# Designing a nanobody against an Oceanospirillaceae cytoplasmic protein

The target is a cytoplasmic protein from Oceanospirillaceae, or possibly one domain of it: MQIDDAPDEGVIAIPYERLDKATLDAIAEDFVTREGTDYGDVEYSLQDKIAQVIEQLRRGEATLLYDPVQQTCHIQLTATLRQFGWQP

The starting nanobody, numbered sequentially along its chain: QVQLQESGGGLVQAGGSLRLSCAASGRTSSINIMGWFRQAPGKEREFVAAIIRKGDFTYDADSVKGRFAISRDNAKNTVYLQMNSLKPEDTAVYYCAARSGGRPLDTEEQADYWGQGTQVTVSS

Predicted structure:
């Protein structure tokens, strides 16, 4: 019996707590900007949306990832990663 | 298996600098993250810094941010920890650690491989 342990990955999870705030905020901003208005029709400021993403990271609902091929960081919803067989 | 060998530890005065090296050998192709932990007498082993093998992304503990820098040699499976502005509180045994797969290296339990440790002593 083979043990199947790996998600499909070039990507590597990063502990978001170890990044300086400016770097983390920039990554969160990119995520918020790319994802559009998934928060419904609310009057959230960009700062409020960034704070919500950082809270999702804290709760484990989102995961910070590094792609070493593209040399970029990005945020992905943890549930989406699990749909592709990745486990935090 | 993977073997990790640290070097570069020693005695240094406060305010000084020291550079640690960790050479990895064996089946290193699965190693995605290398890093450093340290253990002071009577304390738990704590995270210091890590570098992702490809792409050279780094992250570090708040206690060393701005003073320590982790790097690696492009041609070798060697990582370095440049330690500047050393304080007596940095006195510890420094351990190289490595992890395979896509999970972070942030806690002692997450490391798959350990070196033997190298002593760093910072005198006042």
């Amino acid at each position: 019996m083979q043990i199947d342990d790996a998600p499909d990955e070039g990507v590597i999870a990063i502990p978001y707590e170890r990044l300086d705030k400016a770097t983390l905020d920039a990554i969160a901003e990119d995520f918020v900007t790319r994802e559009g208005t998934d928060y419904g029709d609310v009057e959230y400021s960009l700062q409020d949306k960034i704070a919500q993403v950082i809270e999702q990271l804290r709760r484990g609902e989102a995961t910070l990832l590094y792609d070493p091929v593209q040399q970029t960081c990005h945020i992905q919803l943890t549930a989406t990663l699990r749909q592709f067989g990745w486990q935090p | 298996q993977v073997q990790l060998q640290e070097s570069g530890g020693g005695l240094v005065q406060a305010g000084g600098s020291l550079r640690l090296s960790c050479a990895a050998s064996g089946r290193t192709s699965s190693i995605n993250i290398m890093g450093w932990f340290r253990q002071a007498p009577g304390k738990e082993r704590e995270f210091v810094a890590a570098i992702i093998r490809k792409g050279d992304f780094t992250y570090d503990a708040d206690s060393v941010k701005g003073r320590f820098a982790i790097s690696r040699d492009n041609a070798k499976n060697t990582v370095y920890l440049q330690m500047n502005s050393l304080k007596p509180e940095d006195t510890a045994v420094y351990y190289c650690a490595a992890r395979s797969g896509g999970r972070p290296l942030d806690t002692e339990e997450q490391a798959d491989y350990w070196g033997q440790g190298t002593q760093v002593t910072v005198s006042s």

All structures and outcomes here are computed predictions, not experimental measurements.

## Round 1: Tyr59His and Gly101Ala

With Tyr59His in CDR2 and Gly101Ala in CDR3, the nanobody scores below the starting design, our first template. Tyr59 lies against the target's Ile14, Pro15 and Arg18, while Gly101 has no consistent partner. The model cannot place the variant reliably. A smaller, more polar histidine may cover that patch poorly, but alanine could also be restricting the loop.

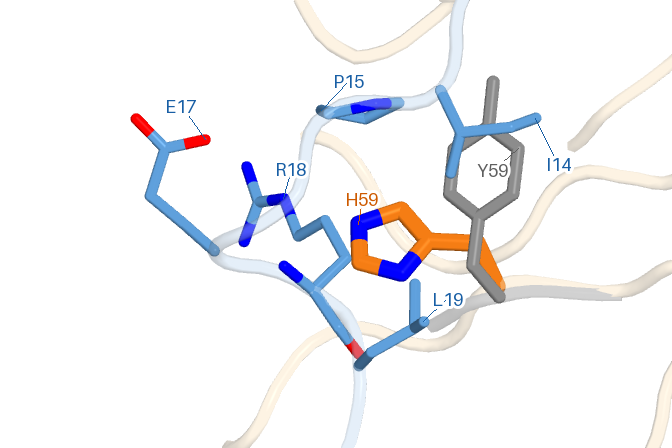
Tyr59His laid onto the template's pose near target Ile14, Pro15 and Arg18, with the old side chain gray, the new one orange and target residues blue. The close-ups each come from a single predicted structure, whose polar contacts are dashed; the text goes by what most predictions agree on, which may be fewer bonds.

## Round 2: Asn32Lys

Asn32Lys, in CDR1, leaves predicted binding about the same. Asparagine rests against the target's Ile12, whereas the longer lysine hydrogen-bonds to the backbone of target Asp8. The trade appears even, and the template keeps Asn32.

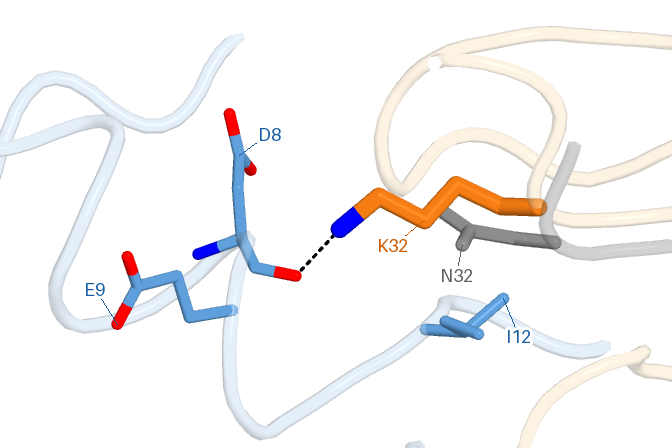
Asn32Lys beside target Asp8, Glu9 and Ile12.

## Round 3: Asn32Asp and Gly102Arg

Combining Asn32Asp with Gly102Arg in CDR3 gives a design expected to be a stronger binder. Arg102 keeps glycine's backbone-to-backbone hydrogen bond with target Ala13 and adds a side chain that lies against target Trp86. Asp32 only grazes target Ile12, and the binder's Ile33 loosens its contact there too.

Arginine's long chain and flat, charged tip suit an aromatic ring, making the new contact a plausible source of the gain, though neither change is tested alone. Both enter the template.

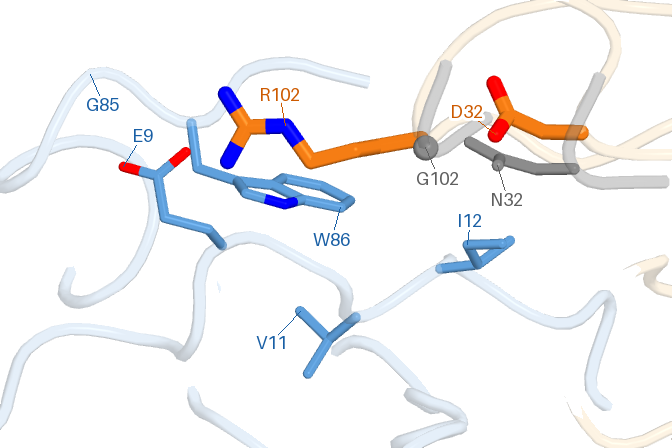
Gly102Arg and Asn32Asp with target Glu9, Ile12 and Trp86.

## Round 4: Lys54Arg

The CDR2 change Lys54Arg scores level with the template. Both long, positive side chains lean on the target's Pro68. Elsewhere, the binder's Ile33 regains target Ile12, while its Arg103 loses a hydrogen bond to the backbone of target Pro88. The template stays as it is.

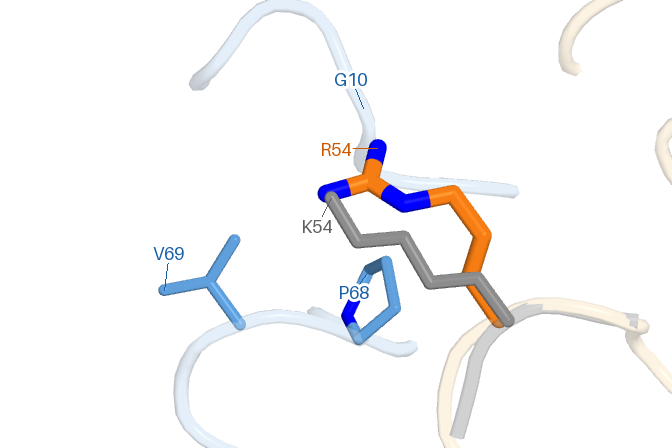
Lys54Arg near target Gly10, Pro68 and Val69.

## Round 5: Asp32Asn and Ile52Val

Predicted binding is weaker with Asp32Asn and the CDR2 change Ile52Val. The binder's Asn32 and Ile33 settle back against target Ile12. At position 52, however, isoleucine spans target Ile12 and Tyr66, and valine reaches only the tyrosine. Being a carbon shorter may leave this hydrophobic patch underfilled, although the reversal at 32 could also contribute.

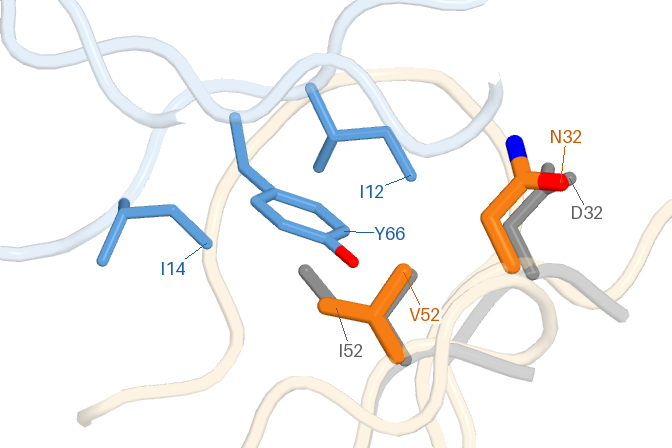
Ile52Val and Asp32Asn with target Ile12, Ile14 and Tyr66.

## Round 6: Tyr59Asp and Arg102Trp

Tyr59Asp together with Arg102Trp makes the nanobody far less likely to bind, by the model, which finds no dependable arrangement for the pair. Aspartate puts a small, charged group where a ring covered target Ile14 and Pro15. Tryptophan puts a rigid bulk where flexible arginine met target Trp86. Either could be responsible, though as in round 1, replacing Tyr59 accompanies an uncertain pose.

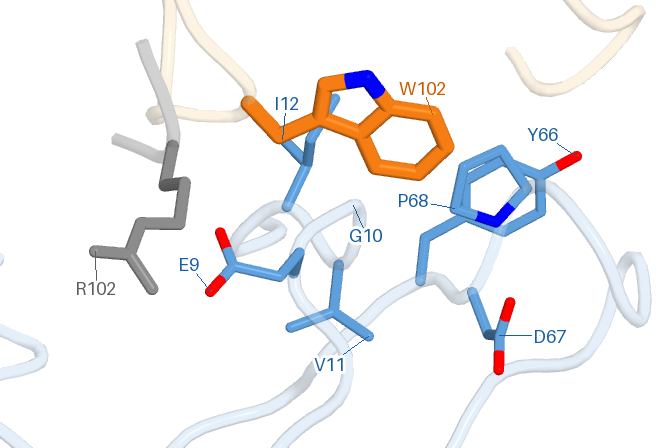
Arg102Trp laid onto the template's pose near target Glu9, Ile12 and Tyr66.

## Round 7: Arg102Gly and Pro104Ile

A CDR3 carrying Arg102Gly and Pro104Ile scores far below the template. Position 102 gives up target Ala13 and Trp86, and the neighboring Arg103 takes over both, losing its own hydrogen bond to target Pro88. Ile104 touches target Pro15 but misses Ala13, which proline also covered. The loop seems to have slipped by a residue, perhaps because it is now less constrained.

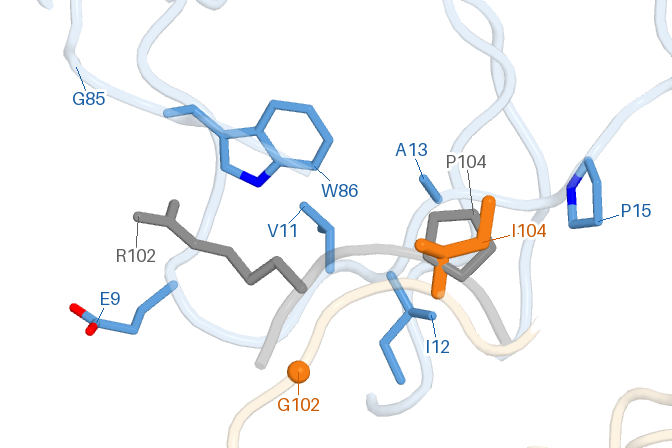
Arg102Gly and Pro104Ile with target Ala13, Pro15 and Trp86.

## Round 8: Arg53Trp

Arg53Trp, in CDR2, is about as likely to bind as the template, by the model. Neither side chain engages the target consistently, so the large ring has nothing to cover. New contacts from the binder's Ile33 to target Ile12 and from its Arg102 to target Pro88 bring no clear benefit, and Arg53 stays.

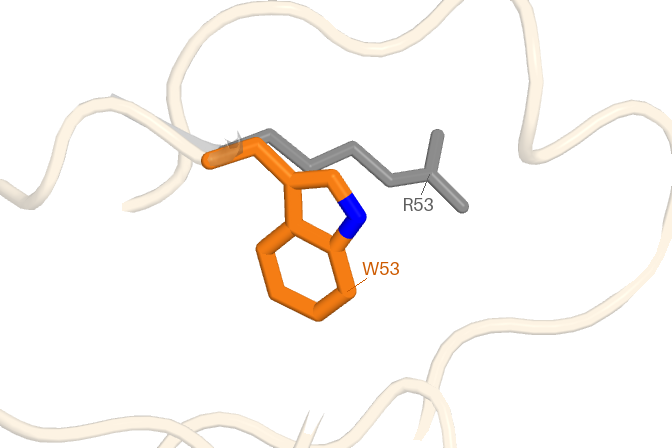
Arg53Trp, with no target residue close enough to draw.

## Round 9: Asp32Glu, Ile52Val and Asp56Ser

The combination of Asp32Glu, Ile52Val and Asp56Ser is expected to be a weaker binder. Glu32 remains at the edge of target Ile12, and Val52 again fails to reach that residue. In CDR2, Ser56 gains a backbone hydrogen bond to target Tyr66 while Gly55 loses its own. The binder's Lys65 also lets go of the backbone of target Arg18.

Gains elsewhere, including a hydrogen bond from the binder's Arg102 to target Glu9, do not compensate. The echo of round 5 casts suspicion on valine without isolating it.

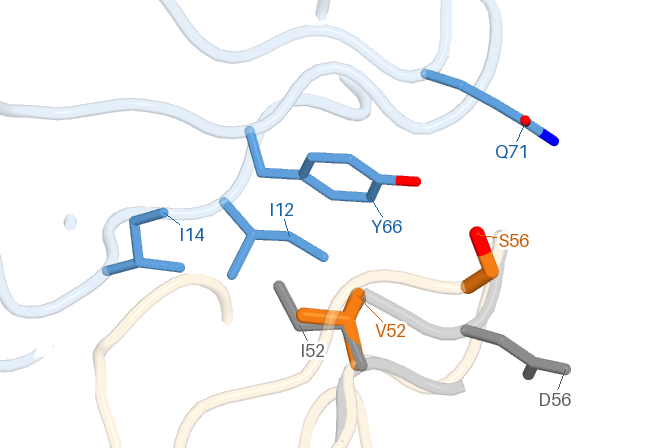
Ile52Val and Asp56Ser near target Ile12, Tyr66 and Gln71.

## Round 10: Arg103Phe and Asp106Phe

With Arg103Phe and Asp106Phe in CDR3, predicted binding is much weaker. In the template, Arg103 lies against target Pro88 and hydrogen-bonds to its backbone. Asp106 touches target Pro15 and forms a salt bridge with target Arg18, despite the like charge of nearby Glu17. Phenylalanine side chains can supply neither polar interaction, which may be why the variant cannot be docked with confidence.

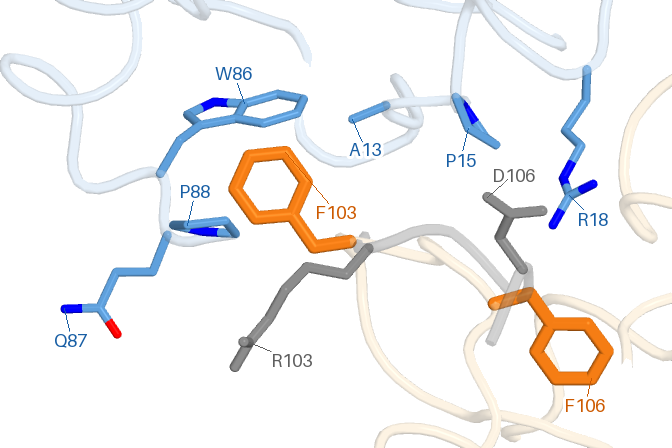
Arg103Phe and Asp106Phe with target Pro15, Arg18 and Pro88.

## Round 11: Pro104Ile

On its own, Pro104Ile scores far below the template. Isoleucine retains proline's contacts with target Ala13 and Pro15 and even adds Ile14, while the binder's Arg103 loses its hydrogen bond to target Pro88. These contacts hardly explain so large a drop. Proline's ring restricts the backbone, so it probably holds CDR3 in a useful shape, and losing it could account for round 7 as well.

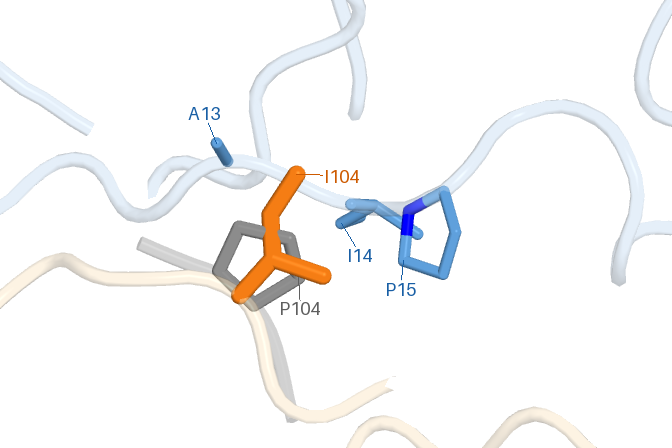
Pro104Ile against target Ala13, Ile14 and Pro15.

## Round 12: Asp56Leu, Gly101Asp and Asp106Phe

Asp56Leu, Gly101Asp and Asp106Phe together leave the design much less likely to bind, by the model, and its placement is uncertain. In the template, Asp56 only brushes target Tyr66, and Gly101 only brushes target Ile12. Asp106 has the clearest role, its salt bridge to target Arg18, so it is the leading suspect, although the other changes may also disturb their loops.

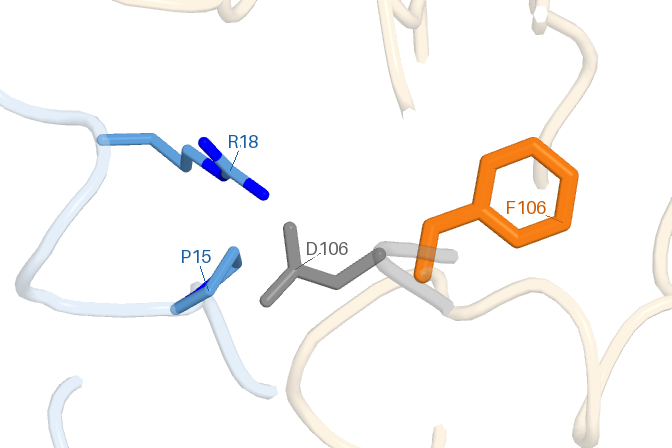
Asp106Phe laid onto the template's pose beside target Pro15 and Arg18.

## Round 13: Arg102Lys and Asp106Gly

Pairing Arg102Lys with Asp106Gly yields what is expected to be a far weaker binder. Lys102 preserves the backbone bond to target Ala13 but lies against target Ile12 instead of Trp86. Gly106 hydrogen-bonds to target Arg18 through its backbone, but the salt bridge and the contact with target Pro15 are gone. Backbone bonds alone seem insufficient, though the cost cannot be divided between the changes.

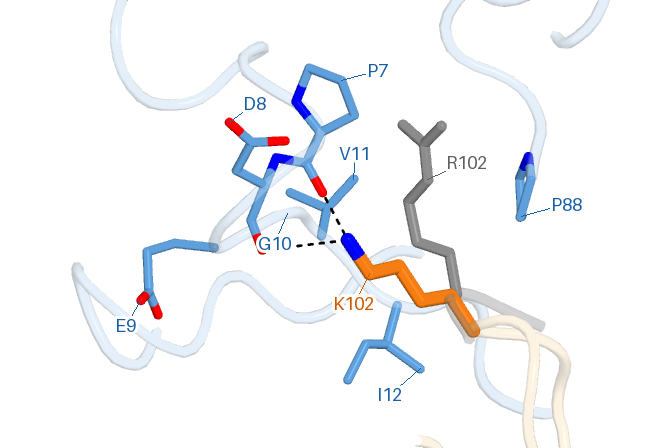
Arg102Lys near target Glu9, Ile12 and Pro88.

## Round 14: Ile33Thr, Lys54Arg and Asp56Gly

With Ile33Thr in CDR1 and Lys54Arg and Asp56Gly in CDR2, the nanobody scores above the template. Thr33 drops a marginal contact with target Ile12, Arg54 stays on target Pro68, and Gly56 skims target Tyr66 as aspartate did. The binder's Asp106 now also nestles against target Arg18.

Lys54Arg alone was neutral, which points to the other changes or to the combination. Glycine might ease the CDR2 turn, but the contacts offer little explanation. All three changes are carried forward.

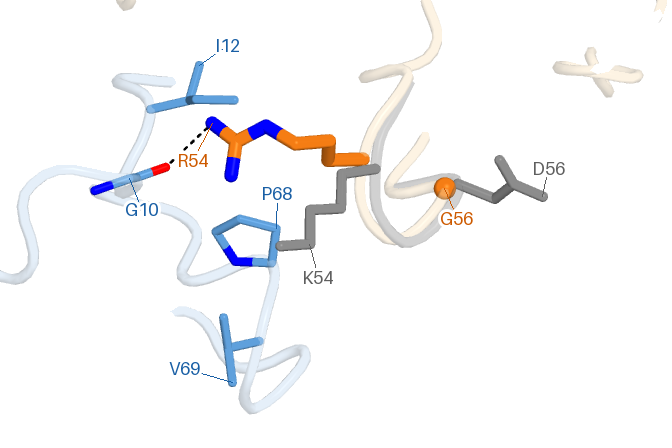
Lys54Arg and Asp56Gly near target Gly10, Ile12 and Pro68.

## Round 15: Leu105Phe

Predicted binding weakens with Leu105Phe in CDR3. Neither residue makes lasting contact with the target, yet the binder's Arg102 loses both target Ala13 and Trp86, and its Ile52 loses target Tyr66. New contacts from the binder's Lys65 to target Asp20 and from its Pro104 to target Ile12 do not make up for this. The bulkier ring probably acts indirectly, by reshaping the loop.

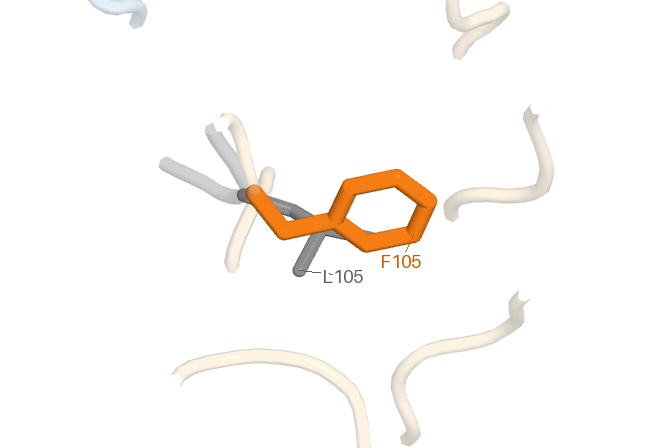
Leu105Phe, with no target residue within drawing range.

## Round 16: Arg99Gln

Arg99Gln, at the base of CDR3, makes the design more likely to bind, by the model. Neither arginine nor glutamine has a steady partner on the target, so contacts do not explain the gain. A shorter, neutral residue may support the loop better. Gln99 joins the template.

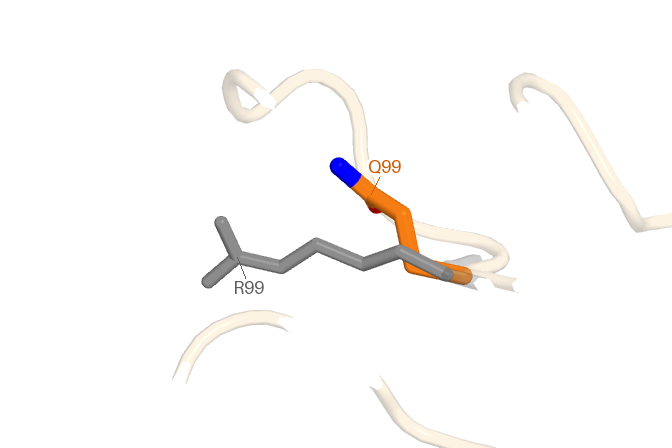
Arg99Gln, with no target residue near enough to show.

## Round 17: Thr33Val, Arg54His and Gly55Ala

The variant with Thr33Val, Arg54His and Gly55Ala scores far below the template. Position 33 stays on the fringe of target Ile12. In the current template, Arg54 rests on target Pro68 and hydrogen-bonds to the backbone of target Gly10, and the shorter histidine does neither. Ala55 touches target Tyr66 but loses glycine's backbone hydrogen bonds to Tyr66 and Gln71.

The binder's Arg102 also slips from target Gln87 and Pro88. The CDR2 changes look the likelier cause, with alanine's methyl group perhaps preventing a close approach.

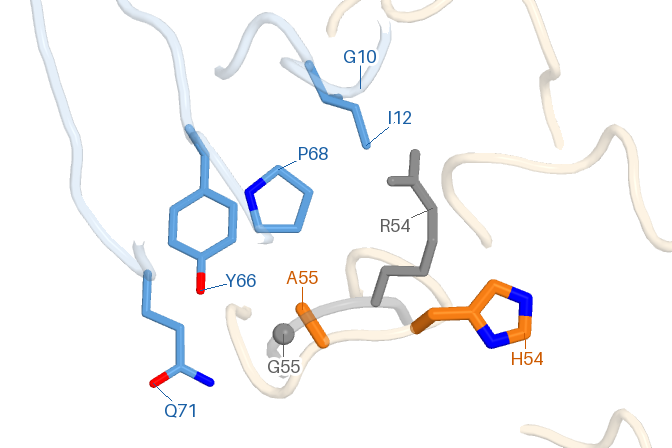
Gly55Ala and Arg54His with target Gly10, Tyr66, Pro68 and Gln71.

## Round 18: Ile52Met, Phe57His and Arg103Gln

Predicted binding is far weaker with Ile52Met, Phe57His and Arg103Gln, and no convincing complex emerges. In the template, Phe57 of CDR2 fills a largely hydrophobic patch made by target Ile14, Leu19, Tyr66 and Cys73, where polar histidine is likely a poor fit. The changes also disturb Ile52 on target Ile12 and Tyr66, and Arg103 on target Pro88, so none can be singled out.

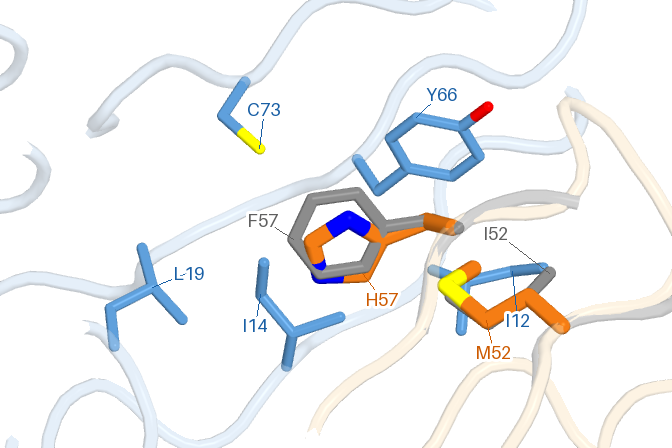
Phe57His and Ile52Met laid onto the template's pose near target Ile12, Ile14, Leu19, Tyr66 and Cys73.

## The resulting design

The best design is the template from round 16, carrying Asn32Asp, Ile33Thr, Lys54Arg, Asp56Gly, Arg99Gln and Gly102Arg. It scores far above the starting nanobody, and its interface is predicted with confidence.

Its sequence: QVQLQESGGGLVQAGGSLRLSCAASGRTSSIDTMGWFRQAPGKEREFVAAIIRRGGFTYDADSVKGRFAISRDNAKNTVYLQMNSLKPEDTAVYYCAAQSGRRPLDTEEQADYWGQGTQVTVSS

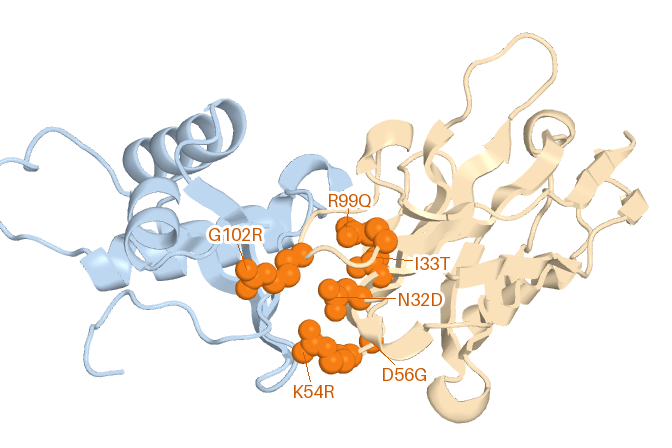
The final complex, with the target pale blue, the binder pale orange and side chains that differ from the start as orange spheres.

## What this target wants

The predictions favor a hydrophobic CDR2 face, with Ile52, Phe57 and Tyr59 covering the target surface around Ile12, Ile14, Pro15, Leu19 and Tyr66. Beside it, they favor a long, positive residue at 54 to reach target Pro68, and glycine at 55 for backbone bonds to target Tyr66 and Gln71.

In CDR3, the preferred arrangement has Arg102 bonded to the backbone of target Ala13 and lying against Trp86, Arg103 on target Pro88, and Pro104 over target Ala13 to Pro15. Asp106 supplies a negative charge for target Arg18, which the framework's Phe47 and Lys65 also engage.

The model argues against smaller or more polar residues on the hydrophobic face and against removing Asp106, although that evidence comes from combined changes. Single changes give clearer advice: keep proline at 104, avoid phenylalanine at 105 and prefer glutamine to arginine at 99. Positions 99 and 105 have no steady target contact, so the predictions seem to reward the shape of CDR3 as well as what it touches.